# A nanobody against a Deinococcus cold-shock protein

The starting design is a nanobody that sits across several strands and loops of a Deinococcus cold-shock protein, using all three CDRs and part of its framework. The structures here are models, and every verdict on binding comes from calculation rather than experiment.

Target, possibly one domain of the protein: MTDPQRVTAHFGEDLGGASLPGSITAMEGRGGVLRVALTPPTDGPQPSTGSECELEMHDGGRFRFVVTELLPESAEYRMKLLGKG

Starting nanobody: EVQLVESGGGLVQPGGSLRLSCAASGFTYDVIFMAWYRQAPGKGRELVAGIIGEGVPLYADSVKGRFTISRDNAKNTLYLQMNSLRPEDTAVYYCAALEYDAGAGKVYEHWGQGTLVTVSS

Predicted starting complex, target first:
């Protein structure tokens, strides 16, 4: 498994400011769309369609994304790039 | 006006290599994503490899270990080194870029015209 695909997703107040570790499992569709597997939150709400986060890349770079689709069978989320963090 | 111009496609035997180039010009805003997509006959356009920000490369599973994406910021050029080519890599390869307009909070999408790669005996 390639380390550059490891991320941490930093969510806003609607998810209690949760930071969820995960990995990019695919790049899909039109530009800037990622499929991301995230560790489920221990307690509290899970990300949903419309949730925004900053993905912190392995090298520390941060980019804003929005969840566009839930893929619950694999604990993955489809996310679209919105800009820089 | 943004222009993305692909080159380097051609006919190659299985197991061979090709290097694609995308010469980019005309950006007004920060380029936050550059990528190669491909479209095989009768199929949808799929992402091959991309760079988020200044060099976090990401790859489709089908090309990991065989393809390498890179970017030369001084020449404003995106590259795709394709090694160990297979017939299923046959496609038109497209360069794409996303600009981020921080003032407007908007992302603008740009595409090249494509370059044909044919992998056949």
């Amino acid at each position: 498994m390639t380390d550059p695909q490891r991320v941490t997703a930093h969510f806003g107040e609607d998810l209690g400011g949760a930071s969820l570790p995960g990995s990019i499992t695919a790049m899909e569709g039109r530009g800037g769309v990622l499929r991301v597997a995230l560790t489920p939150p221990t307690d509290g709400p899970q990300p949903s369609t419309g949730s925004e986060c900053e993905l912190e890349m392995h090298d520390g770079g941060r980019f804003r994304f929005v969840v566009t689709e839930l893929l619950p069978e694999s604990a993955e989320y489809r996310m679209k790039l919105l800009g820089k963090g | 006006e943004v222009q993305l111009v692909e080159s380097g496609g051609g006919l190659v035997q299985p197991g061979g290599s090709l290097r694609l180039s995308c010469a980019a010009s005309g950006f007004t805003y920060d380029v936050i994503f550059m990528a190669w997509y491909r479209q095989a006959p009768g199929k949808g356009r799929e992402l091959v490899a991309g760079i988020i920000g200044e060099g976090v490369p990401l790859y489709a599973d089908s090309v990991k270990g065989r393809f390498t994406i890179s970017r030369d910021n001084a020449k404003n050029t995106l590259y795709l080194q394709m090694n160990s080519l297979r017939p299923e890599d046959t496609a038109v390869y497209y360069c794409a870029a996303l600009e981020y307009d921080a003032g407007a909070g908007k992302v603008y999408e740009h595409w090249g015209q494509g370059t044909l790669v044919t992998v056949s005996s």

Numbering runs sequentially along each chain, without an antibody scheme. In the middle of the interface, binder I32, F33, L47, I52, V56 and L58 cover a hydrophobic surface that includes target I24, M27, L34, M57, F63 and L81. Binder Y37 and L98 meet the target's glycine-rich loop, G29 to G32. At the edges, binder D30 and E109 form salt bridges with target K84 and R30, respectively.

## The glycine-rich loop and its surroundings

The first candidate is G55I+L98K. Binder G55 has no lasting contact, while L98 rests on target G31. The pair is predicted to bind far worse than the start, and no reliable pose emerges. Burying a lysine's charge against the loop could be costly, though the two mutations cannot be separated.

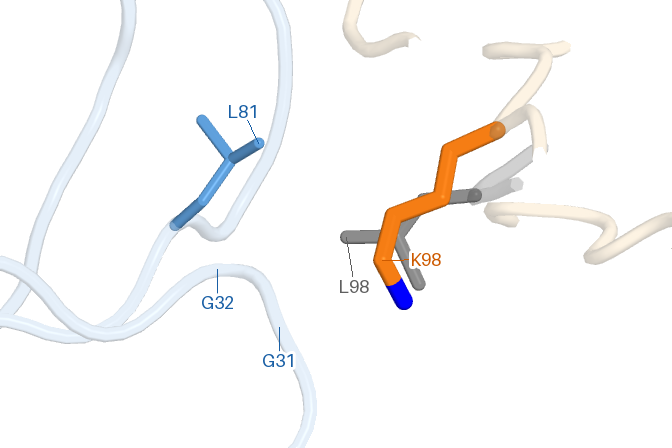
L98K beside target G31, G32 and L81, with the old side chain gray, the new one orange and target residues blue. Throughout, dashed lines are the polar contacts of just the one model drawn; the text goes by what most predictions agree on, which may be fewer bonds.

I32V+F33S+L98Y changes a broader patch: binder I32 lies against target L81, G83 and K84, F33 against M27, G31 and G32, and L98 against G31. It scores far below the start and cannot be placed with confidence. Shrinking two side chains while enlarging a third plausibly spoils the fit.

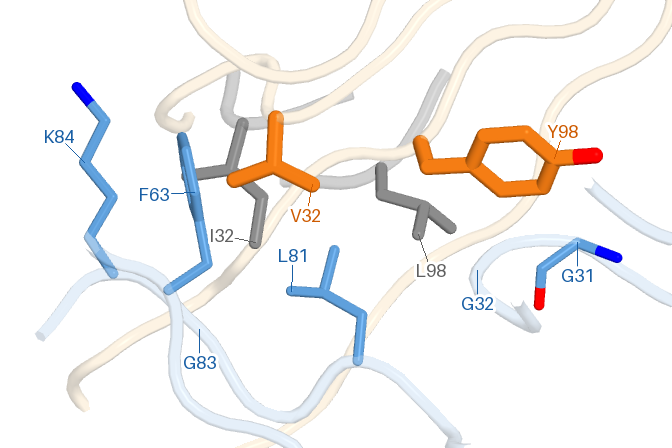
I32V and L98Y with target G31, G32, F63, L81, G83 and K84.

In Y100R+E109R, the original tyrosine hydrogen-bonds to target R64 and touches G83, and the glutamate pairs with target R30. The change is expected to hurt badly. The resulting pose is uncertain, but placing arginines opposite target arginines suggests charge repulsion.

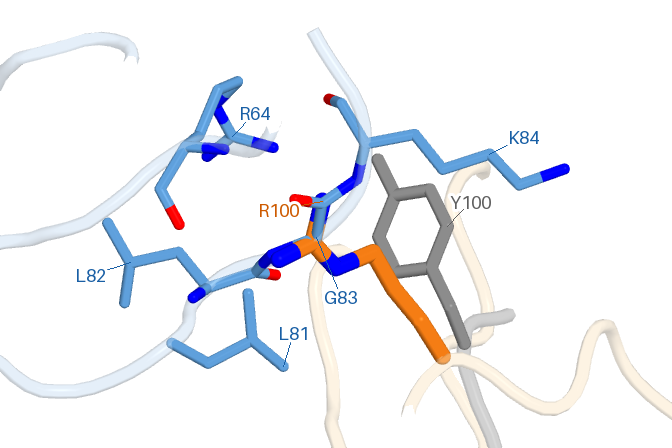
Y100R, laid onto the earlier design's pose, near target R64, G83 and K84.

F33S+L98F removes the ring that covers target M27, G31 and G32 and adds one where leucine meets G31. Predicted binding is again much worse, with no dependable pose, so the start remains the current lead. A ring at 98 apparently cannot stand in for the one at 33.

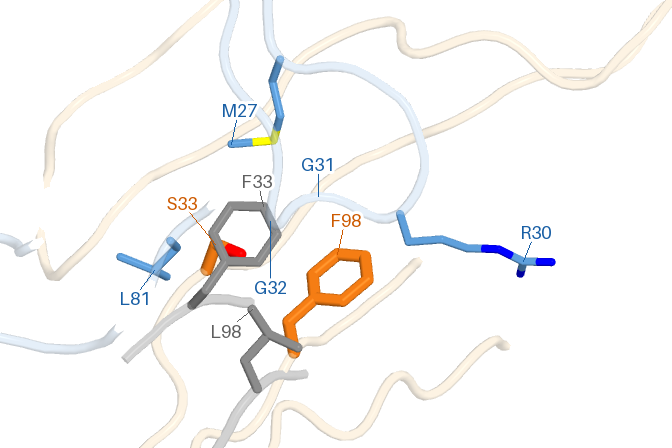
F33S and L98F with target M27, R30, G31, G32 and L81.

F33M changes only the phenylalanine over target M27, G31 and G32. It is predicted to bind better and becomes the current lead. Methionine keeps the contacts with M27 and G32 while releasing G31, and its flexible hydrophobic chain may settle against the loop more easily than a phenyl ring.

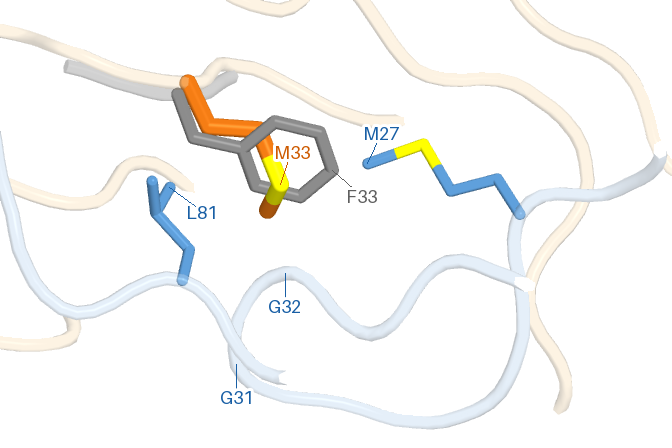
F33M with target M27, G31, G32 and L81.

## The hydrophobic surface and its charged edges

V56Y+L98F puts aromatics where valine touches target M57 and leucine touches target G31. This candidate scores below the current lead. Without a trustworthy pose, crowding by either larger side chain is only a guess.

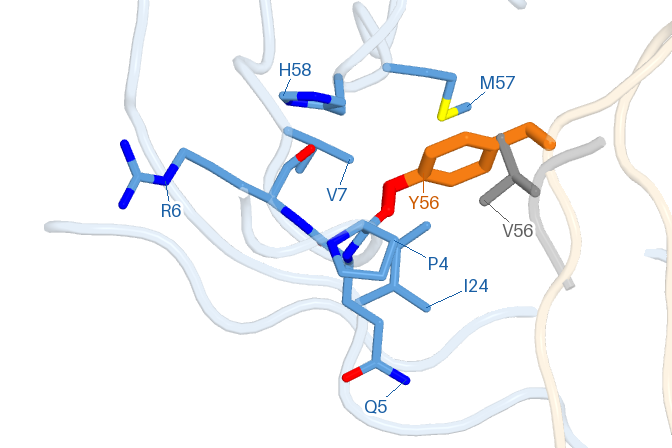
V56Y near target Q5, I24, M57 and H58.

I32T+Y100D replaces an isoleucine now lying against target F63, L81, G83 and K84, and a tyrosine that hydrogen-bonds to target R64 and covers G83 and K84. The pair is predicted to be very harmful, and the complex is poorly defined. Aspartate might have suited the nearby positive charges, but lost nonpolar surface probably outweighs any attraction.

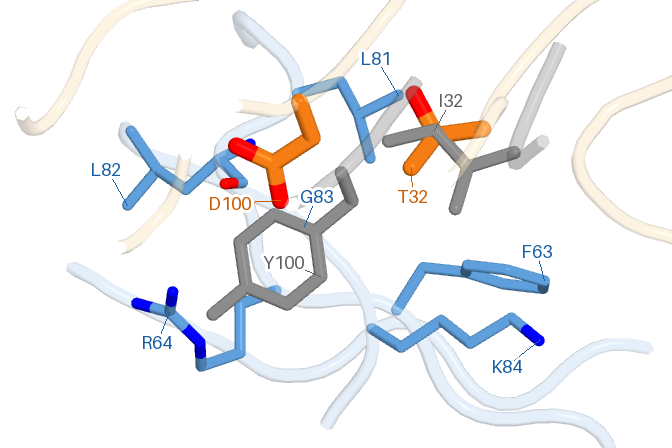
I32T and Y100D with target F63, R64, L81, G83 and K84.

Next comes M33H+G55W+V107T. Binder M33 sits on target M27 and G32, G55 has no steady partner, and V107 grazes target L82. The combination is expected to help, and all three mutations enter the current lead. Histidine covers target M27, G31 and G32, tryptophan brushes H58 and D59, and threonine still only grazes L82. A compact polar ring may suit the loop's exposed backbone, but the credit belongs to the set.

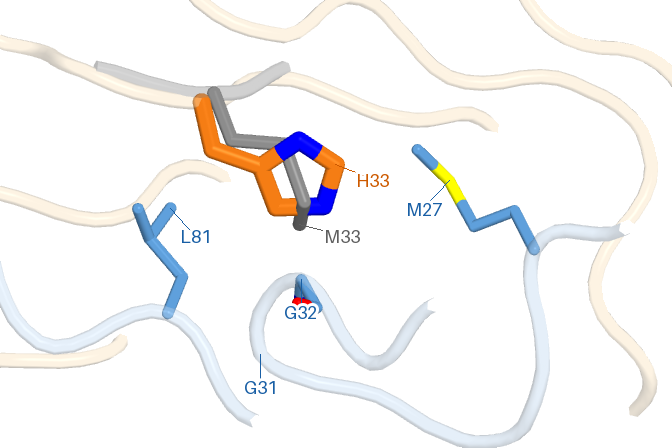
M33H with target M27, G31, G32 and L81.

E109N alters just the glutamate that lies along target R30 and forms a salt bridge with it. This scores far below the current lead and leaves no convincing pose. Asparagine is shorter and neutral, so the charge pair, and perhaps the reach, appears important.

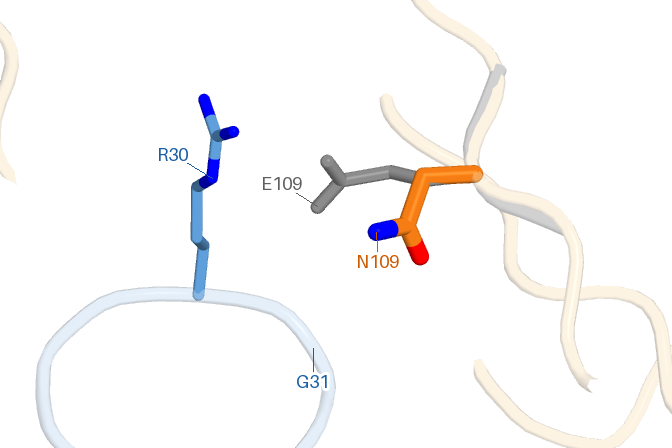
E109N, laid onto the earlier design's pose, beside target R30 and G31.

I32F+E109K reverses the charge facing target R30 and enlarges the residue against target F63, L81, G83 and K84. It is predicted to bind far worse, with its placement unresolved. Losing the glutamate could be enough to explain that, so we learn little about phenylalanine at 32.

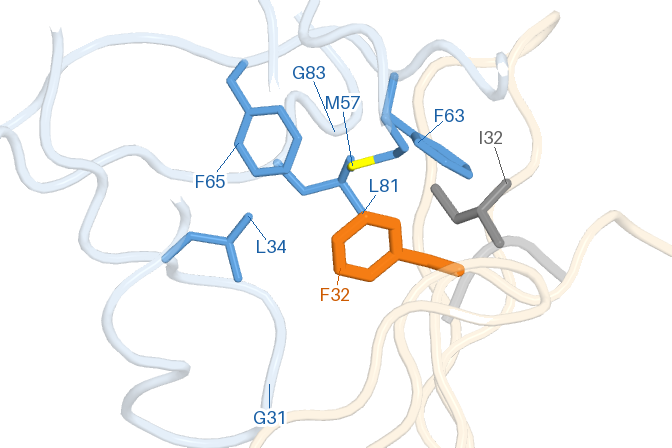
I32F among target L34, M57, F63, F65, L81 and G83.

## CDR2 and the target strand around I24

I52L+L58I+T107V makes small changes of shape or polarity. Binder I52 contacts target M27, L34, M57 and F63, L58 contacts Q5, I24 and M27, and T107 skims L82. The candidate scores far below the current lead. L52 retains only target M57 and F63, I58 loses Q5, and V107 has no persistent contact. Elsewhere, binder H33 leaves target G32, L47 leaves E28, and P57 loses its backbone hydrogen bond to Q5. Since earlier leads carried V107, altered branching in CDR2 is the likelier cause: leucine and isoleucine have the same size but fill space differently.

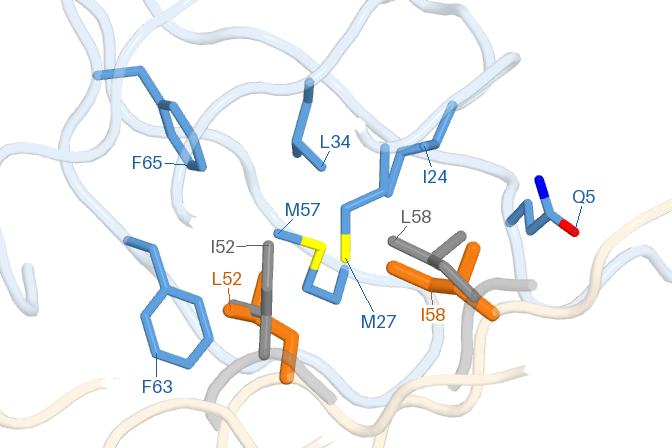
I52L and L58I with target Q5, I24, M27, L34, M57 and F63.

D30E+L58P lengthens the acid paired with target K84 and replaces the leucine on target Q5, I24 and M27. The pair is predicted to be helpful and is carried forward. Binder E30 keeps the salt bridge and also lies along K84, while P58 nestles against target Q5, I24, T25 and A26.

The neighbors adjust too. Binder H33 reaches target L81, and W55 touches I24 and hydrogen-bonds to Q5. Binder I52 and V56 release target M57, and P57 gives up its backbone bond to Q5. Glutamate's extra reach or proline's restraint of the backbone could underlie the gain.

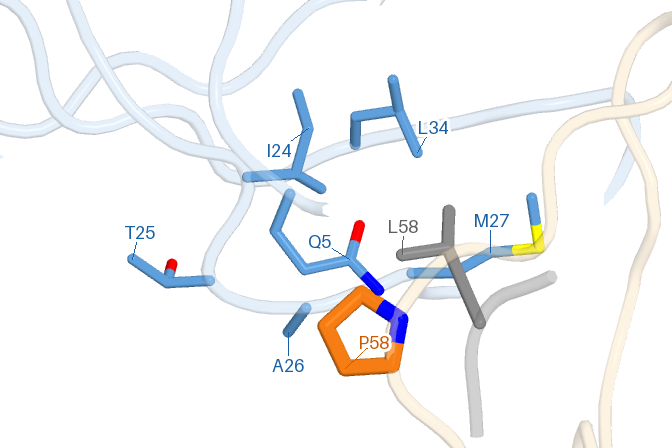
L58P with target Q5, I24, T25, A26 and M27.

E30D+H33F+P58I revisits three positions. Binder E30 pairs with target K84, and P58 meets Q5 and I24 to A26. H33 touches target M27, G31, G32 and L81 and hydrogen-bonds to the G32 backbone. Together the mutations are expected to hurt greatly, and no clear pose results. Phenylalanine cannot make histidine's hydrogen bond, but D30 and F33 both served in the start, so I58 or the changed surroundings may matter as much.

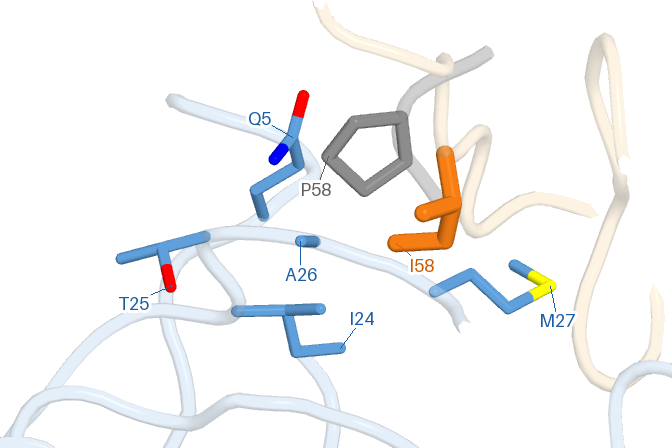
P58I with target Q5, I24, T25, A26 and M27.

In W55K+P57M, the outgoing tryptophan hydrogen-bonds to target Q5 and the P4 backbone and leans on target Q5, I24, L34 and M57. The proline touches target M27 and L34. This candidate scores above the current lead and replaces it. Lysine preserves those hydrogen bonds and rests against target H58. The binder's new M57 covers target I24, M27 and L34, and its Y37 gains packing against target G29. The pair may divide the work well, with methionine on the hydrophobic patch and lysine at the polar rim.

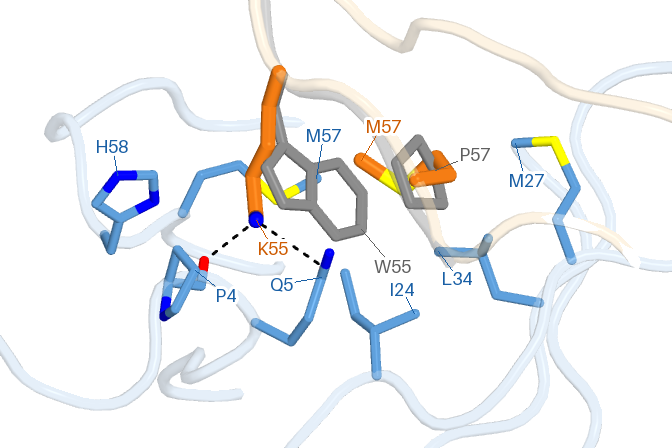
W55K and P57M with target P4, Q5, I24, M27, L34 and H58.

## Around target F63, D59 and L81

G53L adds a side chain where glycine only skims target F63. It is predicted to bind much worse, although leucine does press against F63. The contacts do not explain the loss; perhaps CDR2 needs a backbone shape that glycine adopts most easily.

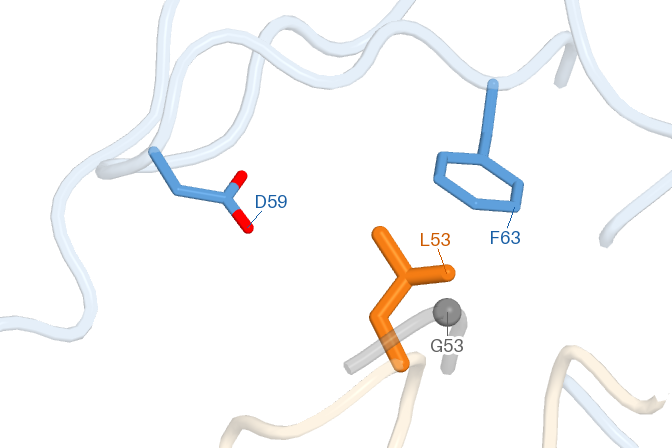
G53L beside target D59 and F63.

G53F puts a ring at that same glycine beside target F63. It too scores far below the current lead. The phenylalanine reaches target F63 and K84, but binder I32 loses its own contact with F63. Both results fit a position with little tolerance for bulk, whether through crowding or backbone strain.

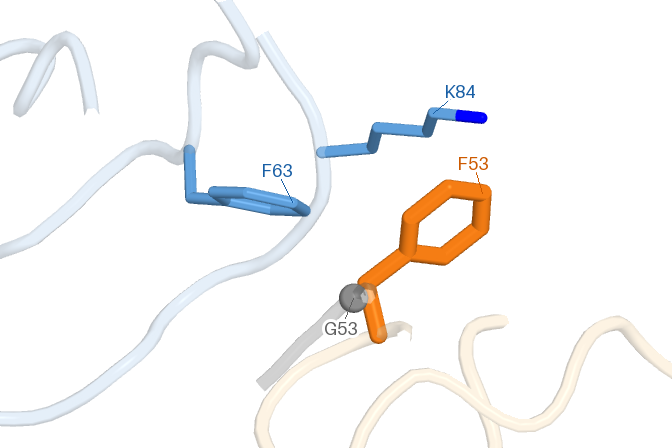
G53F beside target F63 and K84.

E54K reverses the charge of a residue in glancing contact with target D59. It is predicted to be harmless but no real improvement, and the current lead keeps E54. The lysine also just brushes D59, while binder K55 loses its contact with target H58. This position is probably too exposed for opposite charges to gain much.

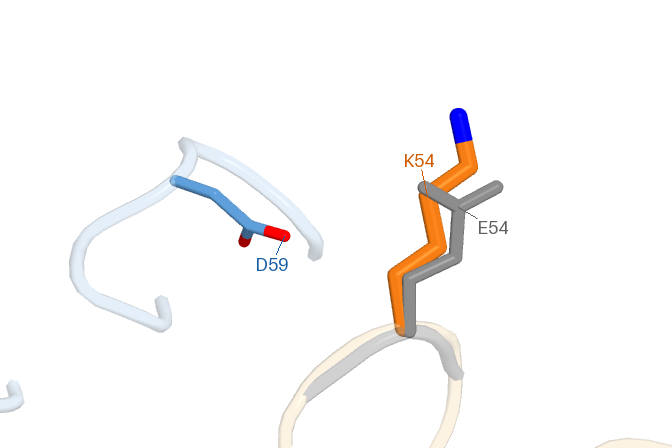
E54K beside target D59.

L98S shortens the leucine that now spans target G31 and L81. The mutation is predicted to be very harmful and is not kept. Serine scarcely reaches G31, binder I52 loses target L81, and binder E109 loses both its packing and its salt bridge with target R30. Leucine therefore seems to brace contacts beyond its own.

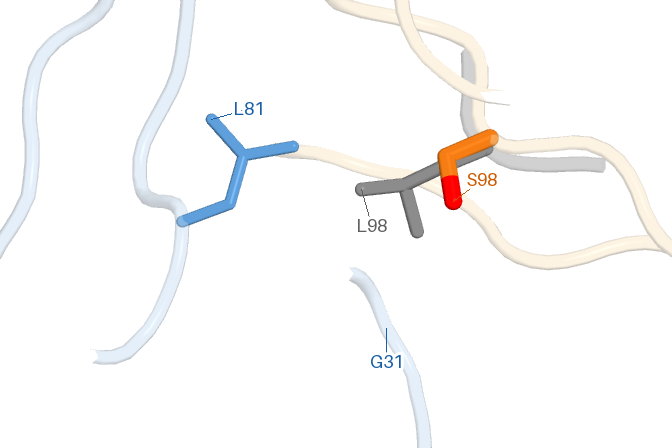
L98S with target G31 and L81.

## The whole interface

The best design carries D30E+F33H+G55K+P57M+L58P+V107T. It is predicted to bind far better than the start, with a confidently modelled interface.

Final nanobody: EVQLVESGGGLVQPGGSLRLSCAASGFTYEVIHMAWYRQAPGKGRELVAGIIGEKVMPYADSVKGRFTISRDNAKNTLYLQMNSLRPEDTAVYYCAALEYDAGAGKTYEHWGQGTLVTVSS

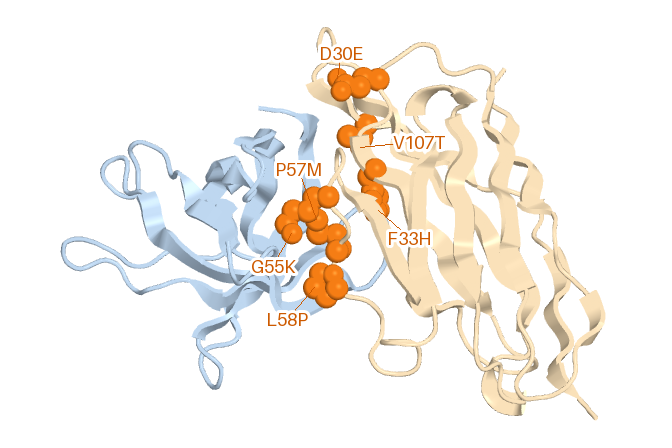
The final complex, with the target pale blue, the binder pale orange and side chains that differ from the start as orange spheres.

For this target, the predictions favor a closely fitted hydrophobic center. Binder I32, L47, I52 and M57 cover target I24, M27, L34, F63 and L81, with P58 along the strand from I24 to A26. At the glycine-rich loop they favor leucine at binder 98 and methionine or histidine at 33, with histidine and framework Y37 hydrogen-bonding to the target backbone.

At the edges, they favor glutamate at binder 109 facing target R30, an acid at 30 facing K84, and a hydrogen-bonding residue at 55 near P4 and Q5. Binder Y100 covers target G83 and K84, though it is never changed alone. The clearest evidence is for keeping G53, L98 and E109, each tested singly, whereas the final design's mutations all arrive in combinations. The models argue against bulk at 53, a small polar residue at 98 and loss of the negative charge at 109, and they advise caution with even leucine and isoleucine swaps in CDR2.